The starting design was a 76-residue helical minibinder that lay against a BrnT family toxin with its first and third helices. All structures and binding effects described here came from computed models of the complex, and none was measured.

Target sequence: MHCVCNTLLLVHSEIYWTERSEEHIARHGVDPEEVEDVVFCRPHWFSDGRQGTTLCHGVTRAGRYLLVVLAESAVVPSAWYCATARDMTAAERRLFLKRTS

Starting design: SIRKEIADVAFEVADHLQEAARNLGMPELNPLFDQFSRAYHAVEAARTEDEEERPFDEAMATLDEIQRRLKEAAAQ

Computed backbone of the complex, before any changes:
């Protein structure tokens, strides 16, 4: 039986991208591939945000430290919607490294 | 300000939910999206933190209601 694994597998497996969400993160010099790296590859750290959002702190394959703000997609079941993404501040990066080392 | 930063994220979430409401054929939510937009713009236009408070609280509560309505519809 796989009951414990099924609970974890109900978490999001993809990001639903739109022209708007891609353009929004592009204002911070972030592209969708970088967000995908942070969300789906370790090291990363998830925490609760406001109004049902989820915060993801992580690092891209090129070594860039990002904060990604995610919401449940209301369009694609079991998908994230990327509300924004930006570089971590120095303080955020220090805390992230402490938590993921 | 912190409220304006939070409201900006909320605005991106609301825009996505409006797409979802459109796809689900829920025009009855349009007044709530209009209400959110007005509250959001009042937050952005505020000159002091005191002026931000009421429209910020209204914006957050309105977004909560939109989310509730959409979750309720998806469960049916």
């Amino acid at each position: 039986m796989h009951c414990v694994c099924n609970t974890l597998l109900l978490v999001h497996s993809e990001i639903y991208w739109t022209e708007r969400s891609e353009e929004h993160i592009a204002r911070h010099g972030v592209d969708p591939e970088e967000v995908e790296d942070v969300v789906f590859c370790r090291p990363h750290w998830f925490s609760d945000g406001r109004q049902g959002t989820t915060l993801c702190h992580g690092v891209t394959r090129a070594g860039r430290y990002l904060l990604v703000v995610l919401a449940e997609s209301a369009v694609v079941p079991s998908a994230w919607y990327c509300a924004t993404a930006r570089d971590m501040t120095a303080a955020e990066r220090r805390l992230f490294l402490k938590r993921t080392s | 300000s912190i409220r304006k930063e939070i409201a900006d994220v909320a605005f991106e979430v609301a825009d996505h939910l409006q797409e979802a409401a459109r796809n689900l054929g829920m025009p009855e939510l349009n007044p709530l999206f209009d209400q959110f937009s007005r509250a959001y713009h009042a937050v952005e236009a505020a000159r002091t933190e005191d002026e931000e408070e009421r429209p910020f609280d209204e914006a957050m509560a309105t977004l909560d209601e939109i989310q509730r309505r959409l979750k309720e519809a998806a469960a049916q």

Helix 1 supplied most of the interface. Its Glu12 and Asp15 formed salt bridges with target Arg20, while His16 nestled among target Tyr16, Ser73, Val75 and Tyr81, hydrogen-bonding to Ser73 and the backbone of target Ala74. Binder Ile6, Glu19 and Ala20 extended this face. On helix 3, Met60 and Gln67 both met target Gln51.

Step 1 tried Glu12Asp/Ala20Ser on helix 1. Besides pairing with target Arg20, Glu12 had rested against target His24 and Ala83, and Ala20 had leaned on target Ala74. Predicted binding deteriorated sharply versus the baseline, the best design so far. No reliable pose emerged. A shorter acid may have fallen short of its partners, or the serine hydroxyl may have suited a nonpolar contact poorly.

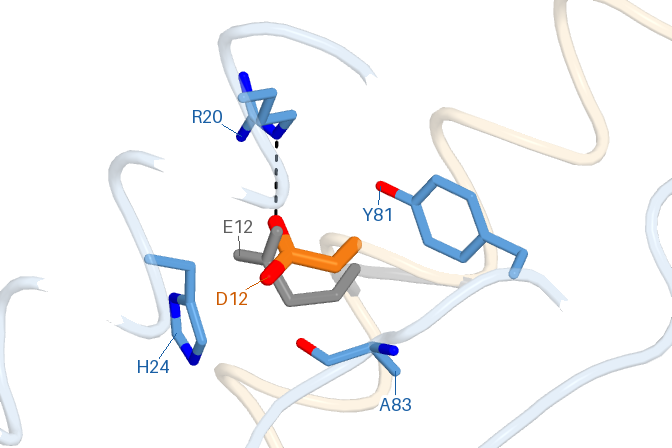
Glu12Asp, with the old side chain in gray, the new one in orange, and target Arg20, His24, Tyr81 and Ala83 in blue. Throughout, dashed lines are the polar contacts of just the one model drawn; the description keeps to bonds found in a majority of the models.

Step 2, Glu12Lys/Met60Glu, reversed the charge facing target Arg20 and replaced the methionine lying against target Gln51. With the pair applied, modelled binding was reduced. Lys12 still reached target His24 and Ala83 but made no salt bridge, while Glu60 stayed against Gln51 and paired with target Arg50. Binder His16 also lost hold of target Ser73, and Glu19 of target Val75. Repulsion between lysine and Arg20 may have shifted helix 1, although Glu60 could have contributed.

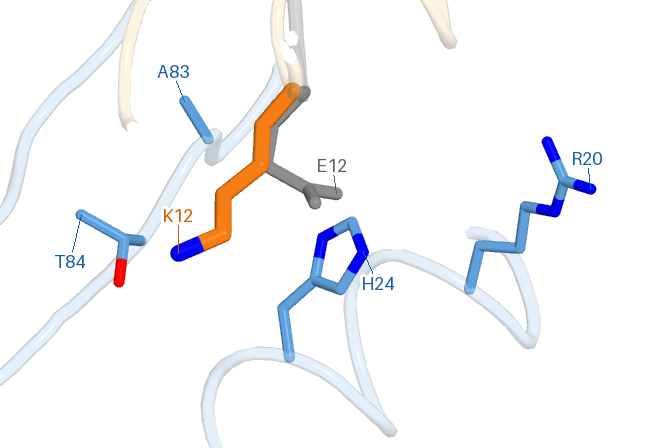
Glu12Lys beside target Arg20, His24, Ala83 and Thr84.

Step 3 combined Val13Met/Met60Asn. Val13, on helix 1, had only grazed target Thr53, Ala71 and Ala83, and Met60 had contacted target Gln51. With these introduced, computed affinity fell steeply, and the binder's placement became uncertain. The long methionine might have crowded the target's strands, but its effect could not be separated from that of the asparagine.

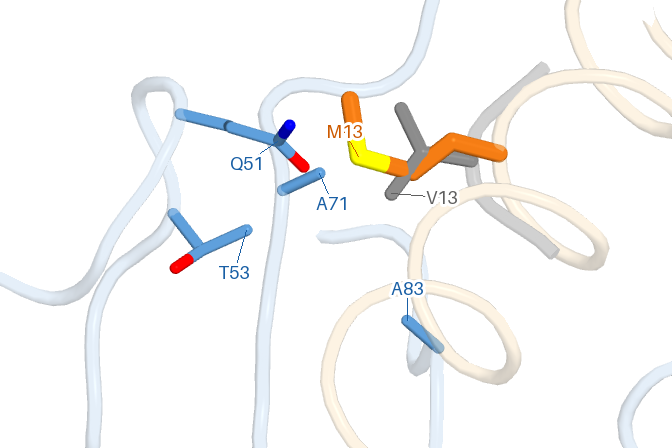
Val13Met with target Gln51, Thr53, Ala71 and Ala83.

Step 4 made Glu12Asp alone, shortening the side chain that spanned target Arg20, His24 and Ala83. For this variant, predicted affinity dropped far below the baseline. The model offered no dependable complex, so this substitution was enough to produce a loss like that of step 1. Aspartate keeps the charge but has one less methylene, which suggested that reach and packing mattered at this position.

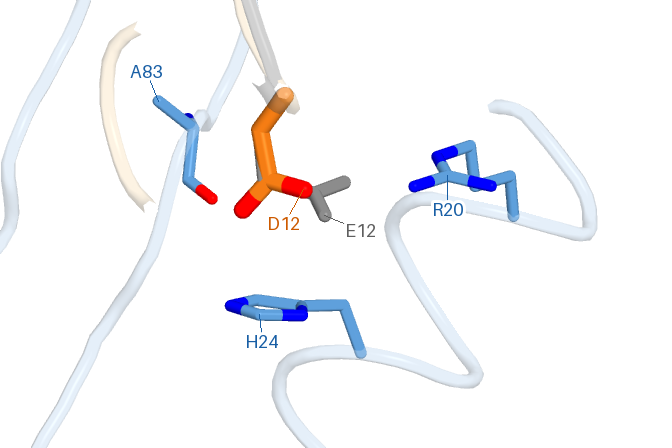
Glu12Asp laid onto the earlier design's pose, with target Arg20, His24 and Ala83.

Step 5 introduced two aromatic rings, Val13Phe/Leu63Tyr. Val13 had sat lightly over target Thr53, Ala71 and Ala83, and Leu63 on helix 3 had brushed target Gln51. Modelled binding deteriorated greatly, leaving no trustworthy contacts to inspect. A light contact need not mean that much space is free, and either rigid ring may have exceeded the room available.

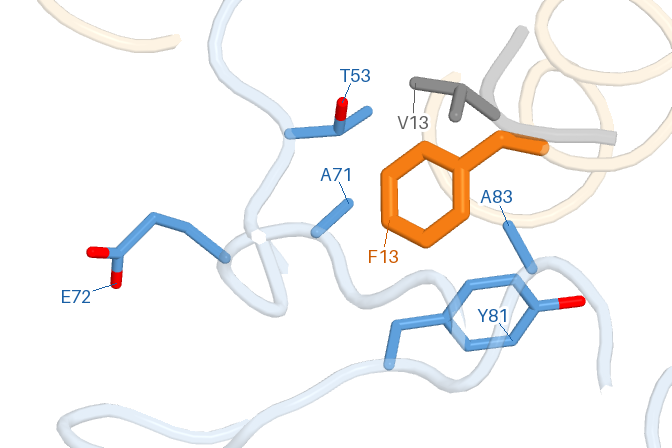
Val13Phe laid onto the earlier design's pose, near target Thr53, Ala71, Glu72, Tyr81 and Ala83.

Step 6 was Asp15Glu/Gln67His. Asp15 had lain against target Arg20 in a salt bridge, and Gln67 had hydrogen-bonded to the backbone of target Gln51. With both applied, binding was predicted to be much reduced, and the pose was unresolved. The new residues could in principle make similar bonds, but a longer acid or a stiffer ring may have misplaced the bonding atoms.

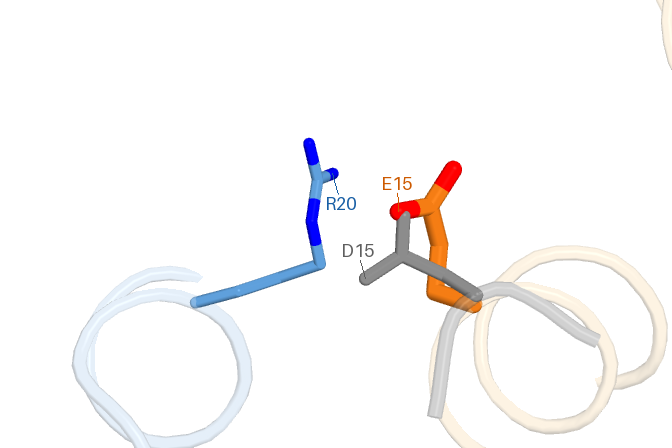
Asp15Glu next to target Arg20.

Step 7, Ala20Met/Gln67Asn, enlarged the residue touching target Ala74 and shortened the amide that reached the backbone of target Gln51. Expected affinity fell heavily. The binder found no convincing position. Crowding of the target loop by methionine and a hydrogen bond beyond asparagine's reach were both plausible causes.

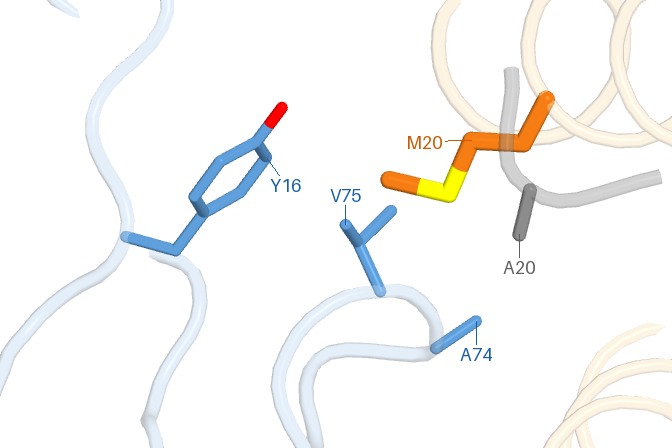
Ala20Met facing target Tyr16, Ala74 and Val75.

Step 8 applied Leu17Phe/Glu19Ala to helix 1. Leu17 had just reached target Ala74, whereas Glu19 had hydrogen-bonded to target Tyr16 and rested on Val75. For this variant, computed affinity lay far below the baseline, with no settled binding mode. Alanine cannot supply glutamate's side-chain hydrogen bond, and phenylalanine may have disturbed packing nearby, so either could have been responsible.

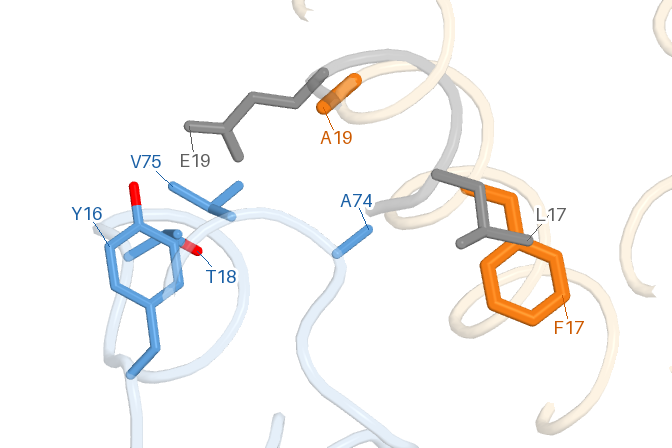
Leu17Phe/Glu19Ala with target Tyr16, Thr18, Ala74 and Val75.

Step 9 made the single substitution Met60Ser, where helix 3 lay against target Gln51. Predicted binding improved greatly, and the variant became the baseline. Ser60 formed a hydrogen bond to Gln51 in place of the earlier packing. A small hydroxyl probably suited this polar loop residue better than a long, nonpolar chain did, and losing the bulk may have let the helix settle more comfortably.

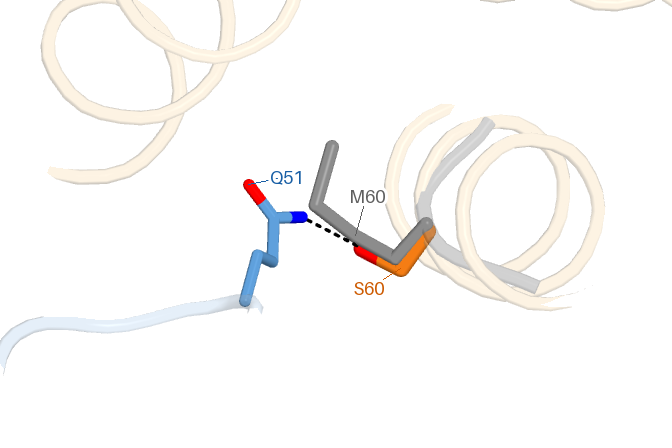
Met60Ser beside target Gln51.

Step 10 added Phe11Asp to the design carrying Ser60. Phe11, on helix 1, had made only glancing contact with target Arg20. With this applied, modelled binding was strongly reduced. Asp11 did form a salt bridge with Arg20, so the contacts did not explain the result. The ring may have supported the binder's own structure, or another acid close to its Glu12 and Asp15 may have strained the helix.

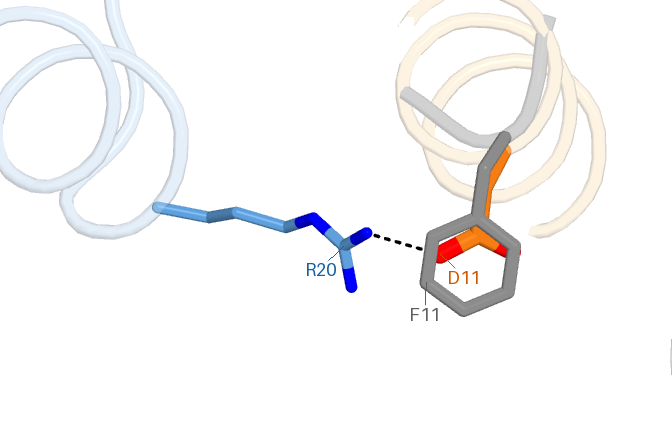
Phe11Asp next to target Arg20.

Step 11 tried Phe11Met/His16Met. Phe11 had skimmed target Arg20, while His16 had sat against target Tyr16, Val75 and Tyr81 and bonded to Ser73 and the Ala74 backbone. With the methionines introduced, predicted affinity fell sharply, and no credible complex resulted. Methionine has neither histidine's flat ring nor its hydrogen-bonding nitrogens, which made position 16 a reasonable suspect, though it was not tested alone.

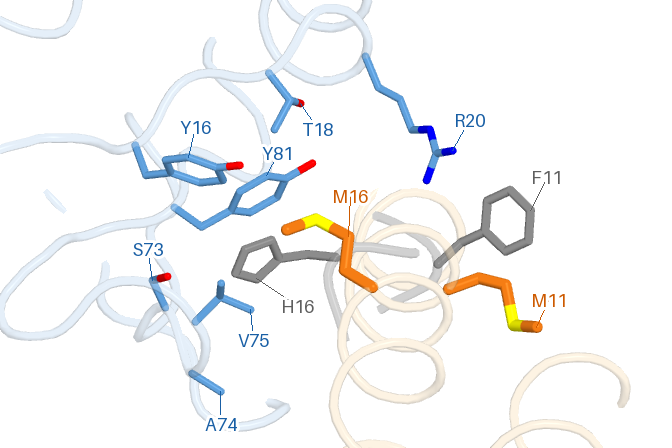
Phe11Met/His16Met among target Tyr16, Arg20, Ser73, Ala74, Val75 and Tyr81.

Step 12, Val13Tyr, changed only the valine lying loosely over target Thr53, Ala71 and Ala83. For this variant, expected affinity dropped far below the baseline. The binder could not be placed with any certainty. A large ring probably did not fit between helix 1 and the target's strands, a reading consistent with the phenylalanine variant of step 5.

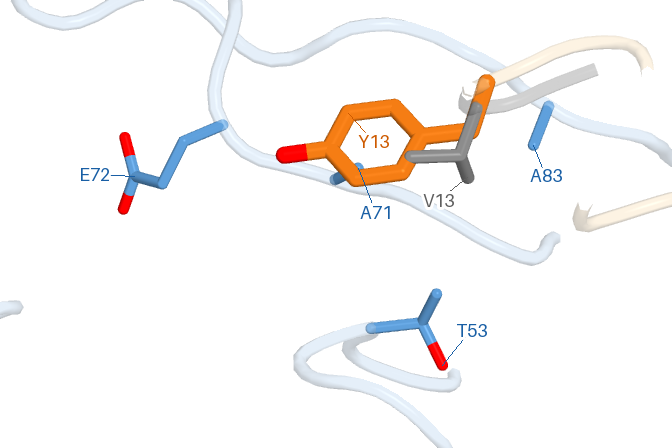
Val13Tyr with target Thr53, Ala71, Glu72 and Ala83.

Step 13 paired Val13Leu/Ala74Leu. Val13 had lightly touched the same strand residues, and the binder's Ala74, on helix 3, had made no consistent contact. Computed binding improved, and both substitutions were carried forward with Ser60. Binder Leu74 now rested on target Ala74, while Leu13 grazed target Gln51, Thr53 and Ala71. Ser60 bonded to Gln51 through its own backbone instead of its side chain. Added nonpolar contact probably helped, though neither leucine could be credited alone.

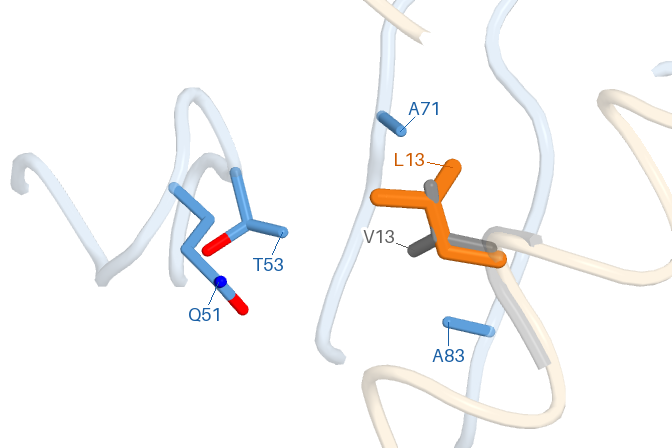
Val13Leu facing target Gln51, Thr53, Ala71 and Ala83.

Step 14 was Glu12His/Glu19Phe. In the new baseline, Glu12 paired with target Arg20, hydrogen-bonded to His24 and touched Ala83, while Glu19 bonded to target Tyr16 and lay against it and Val75. With the pair applied, predicted binding was greatly reduced. His12 held only His24, and Phe19 only Val75. Binder His16 lost target Ser73, and Ser60 lost its backbone bond to target Gln51. The rings seemed unable to reproduce the spread of contacts made by the flexible glutamates.

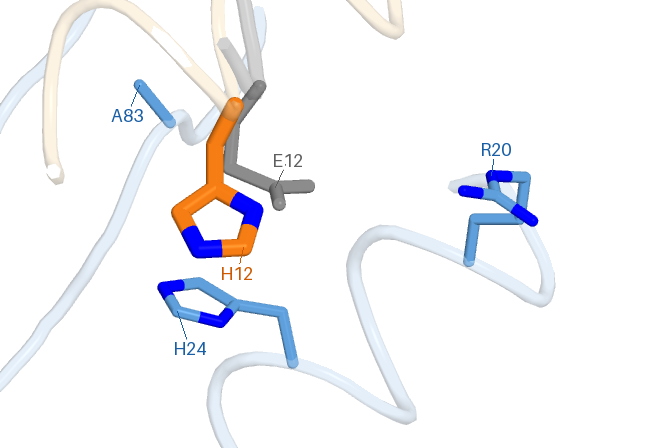
Glu12His beside target Arg20, His24 and Ala83.

Step 15 made Glu5Asp/Glu19Met on helix 1. Glu5 had lacked a regular partner, whereas Glu19 had engaged target Tyr16 and Val75. With these introduced, modelled affinity fell steeply and the pose became unreliable. Like the earlier alanine and phenylalanine, methionine is a poor partner for a tyrosine hydroxyl, which may have mattered here. Aspartate could also have weakened the helix.

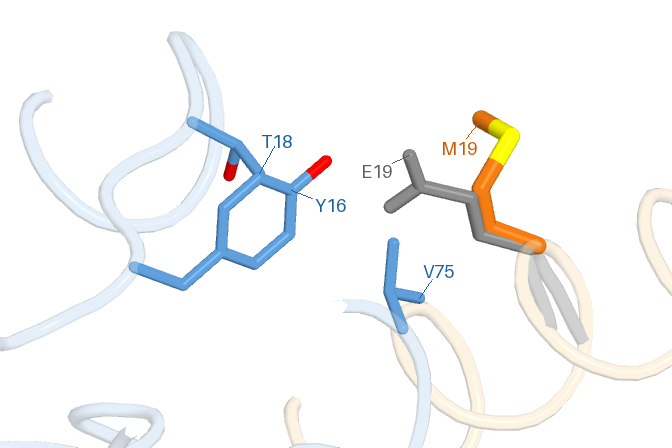
Glu19Met laid onto the earlier design's pose, with target Tyr16, Thr18 and Val75.

Step 16 combined Phe11Met/Leu63Val. Phe11 had scarcely met target Arg20, while Leu63 by now sat against target Gln51. For this variant, computed affinity sank far below the baseline, without a well-defined complex. Valine is shorter than leucine and less favorable in a helix, so it may have loosened helix 3. Removing the Phe11 ring was another possible cause.

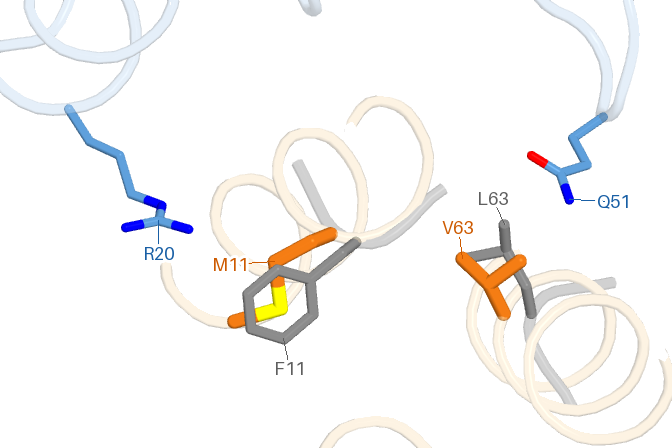
Phe11Met/Leu63Val with target Arg20 and Gln51.

Step 17, Leu63Glu/Leu74Arg, put charges in place of the helix 3 leucines that contacted target Gln51 and target Ala74, respectively. Predicted binding deteriorated severely, and no firm arrangement was found. Charged groups are costly to shield from water, and neither of those target residues offered an opposite charge, which could account for the loss.

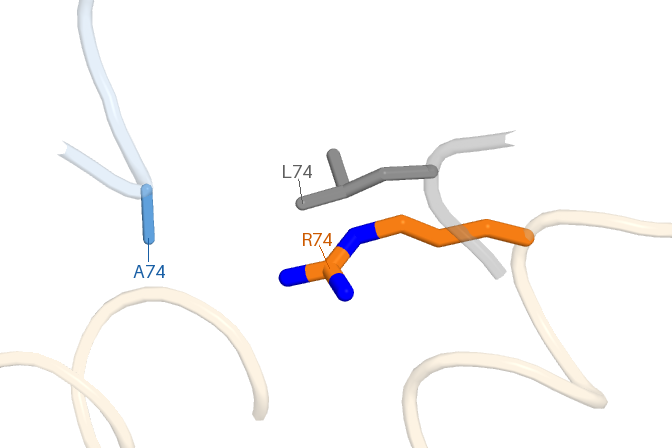
Binder Leu74Arg facing target Ala74.

Step 18 tried Glu12Met/Leu70Val. Glu12 had bonded to target Arg20 and His24 and touched Ala83, while Leu70 on helix 3 had no lasting target contact. With both applied, modelled binding was enhanced, and both were kept. Met12 gave up the salt bridge but lay against target Ser21, His24 and Ala83, and its backbone hydrogen-bonded to target Tyr81. Val70 brushed target Ala74, and binder Leu13 settled onto target Thr53 and Ala83. Packing by a long, flexible chain may have outweighed the lost charge pair, although the share due to Val70 was unknown.

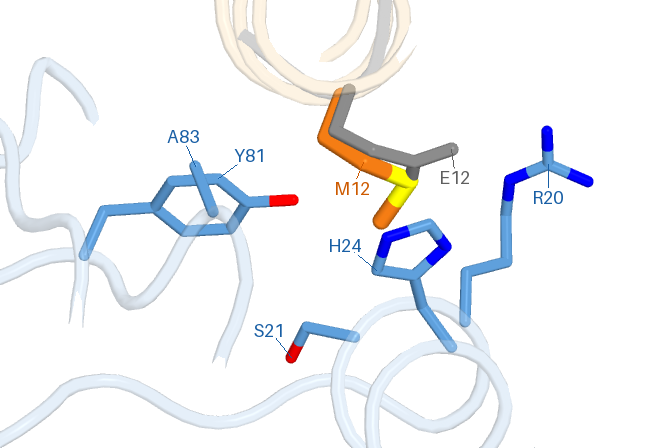
Glu12Met among target Arg20, Ser21, His24, Tyr81 and Ala83.

The best design of the series therefore carried Glu12Met/Val13Leu/Met60Ser/Leu70Val/Ala74Leu. It was predicted to bind far better than the start, and its interface was modelled with confidence.

Final design: SIRKEIADVAFMLADHLQEAARNLGMPELNPLFDQFSRAYHAVEAARTEDEEERPFDEASATLDEIQRRVKEALAQ

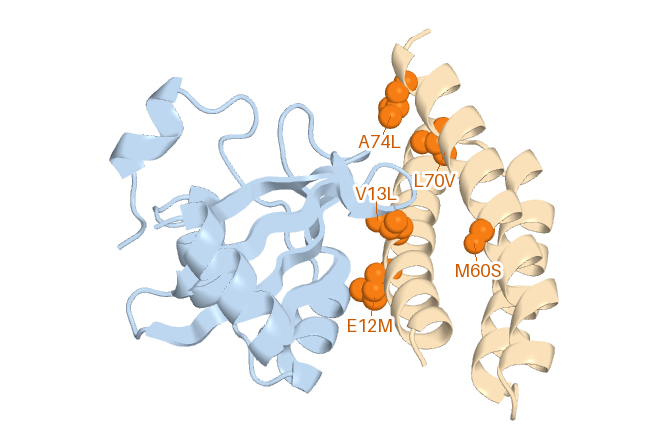
The whole final complex, with the target in pale blue, the binder in pale orange and side chains that differ from the start as orange spheres.

Overall, the predictions favored an interface carried by binder helix 1. At position 12 they favored a long, flexible side chain reaching target His24 and Ala83, methionine in the best design, and at 13 a moderate aliphatic one such as leucine. The best design retained Asp15 for target Arg20, His16 for the target loop from Ser73 to Val75, and Glu19 for target Tyr16, along with a small Ala20. These were only ever changed in pairs, so their individual importance remained an inference, and Ile6, against target Arg50, was never varied.

On helix 3, the clearest predicted gain came from a small polar serine at 60, although its bond to target Gln51 was not among the final steady contacts. The favored design also kept Leu63, held the Gln51 backbone with Gln67, and set nonpolar Leu74 against target Ala74. The predictions argued directly against aspartate at binder positions 11 or 12 and tyrosine at 13. Less directly, they disfavored lysine or histidine at 12, methionine or phenylalanine at 13, nonpolar replacements at 16 or 19, and charges at 63 and 74.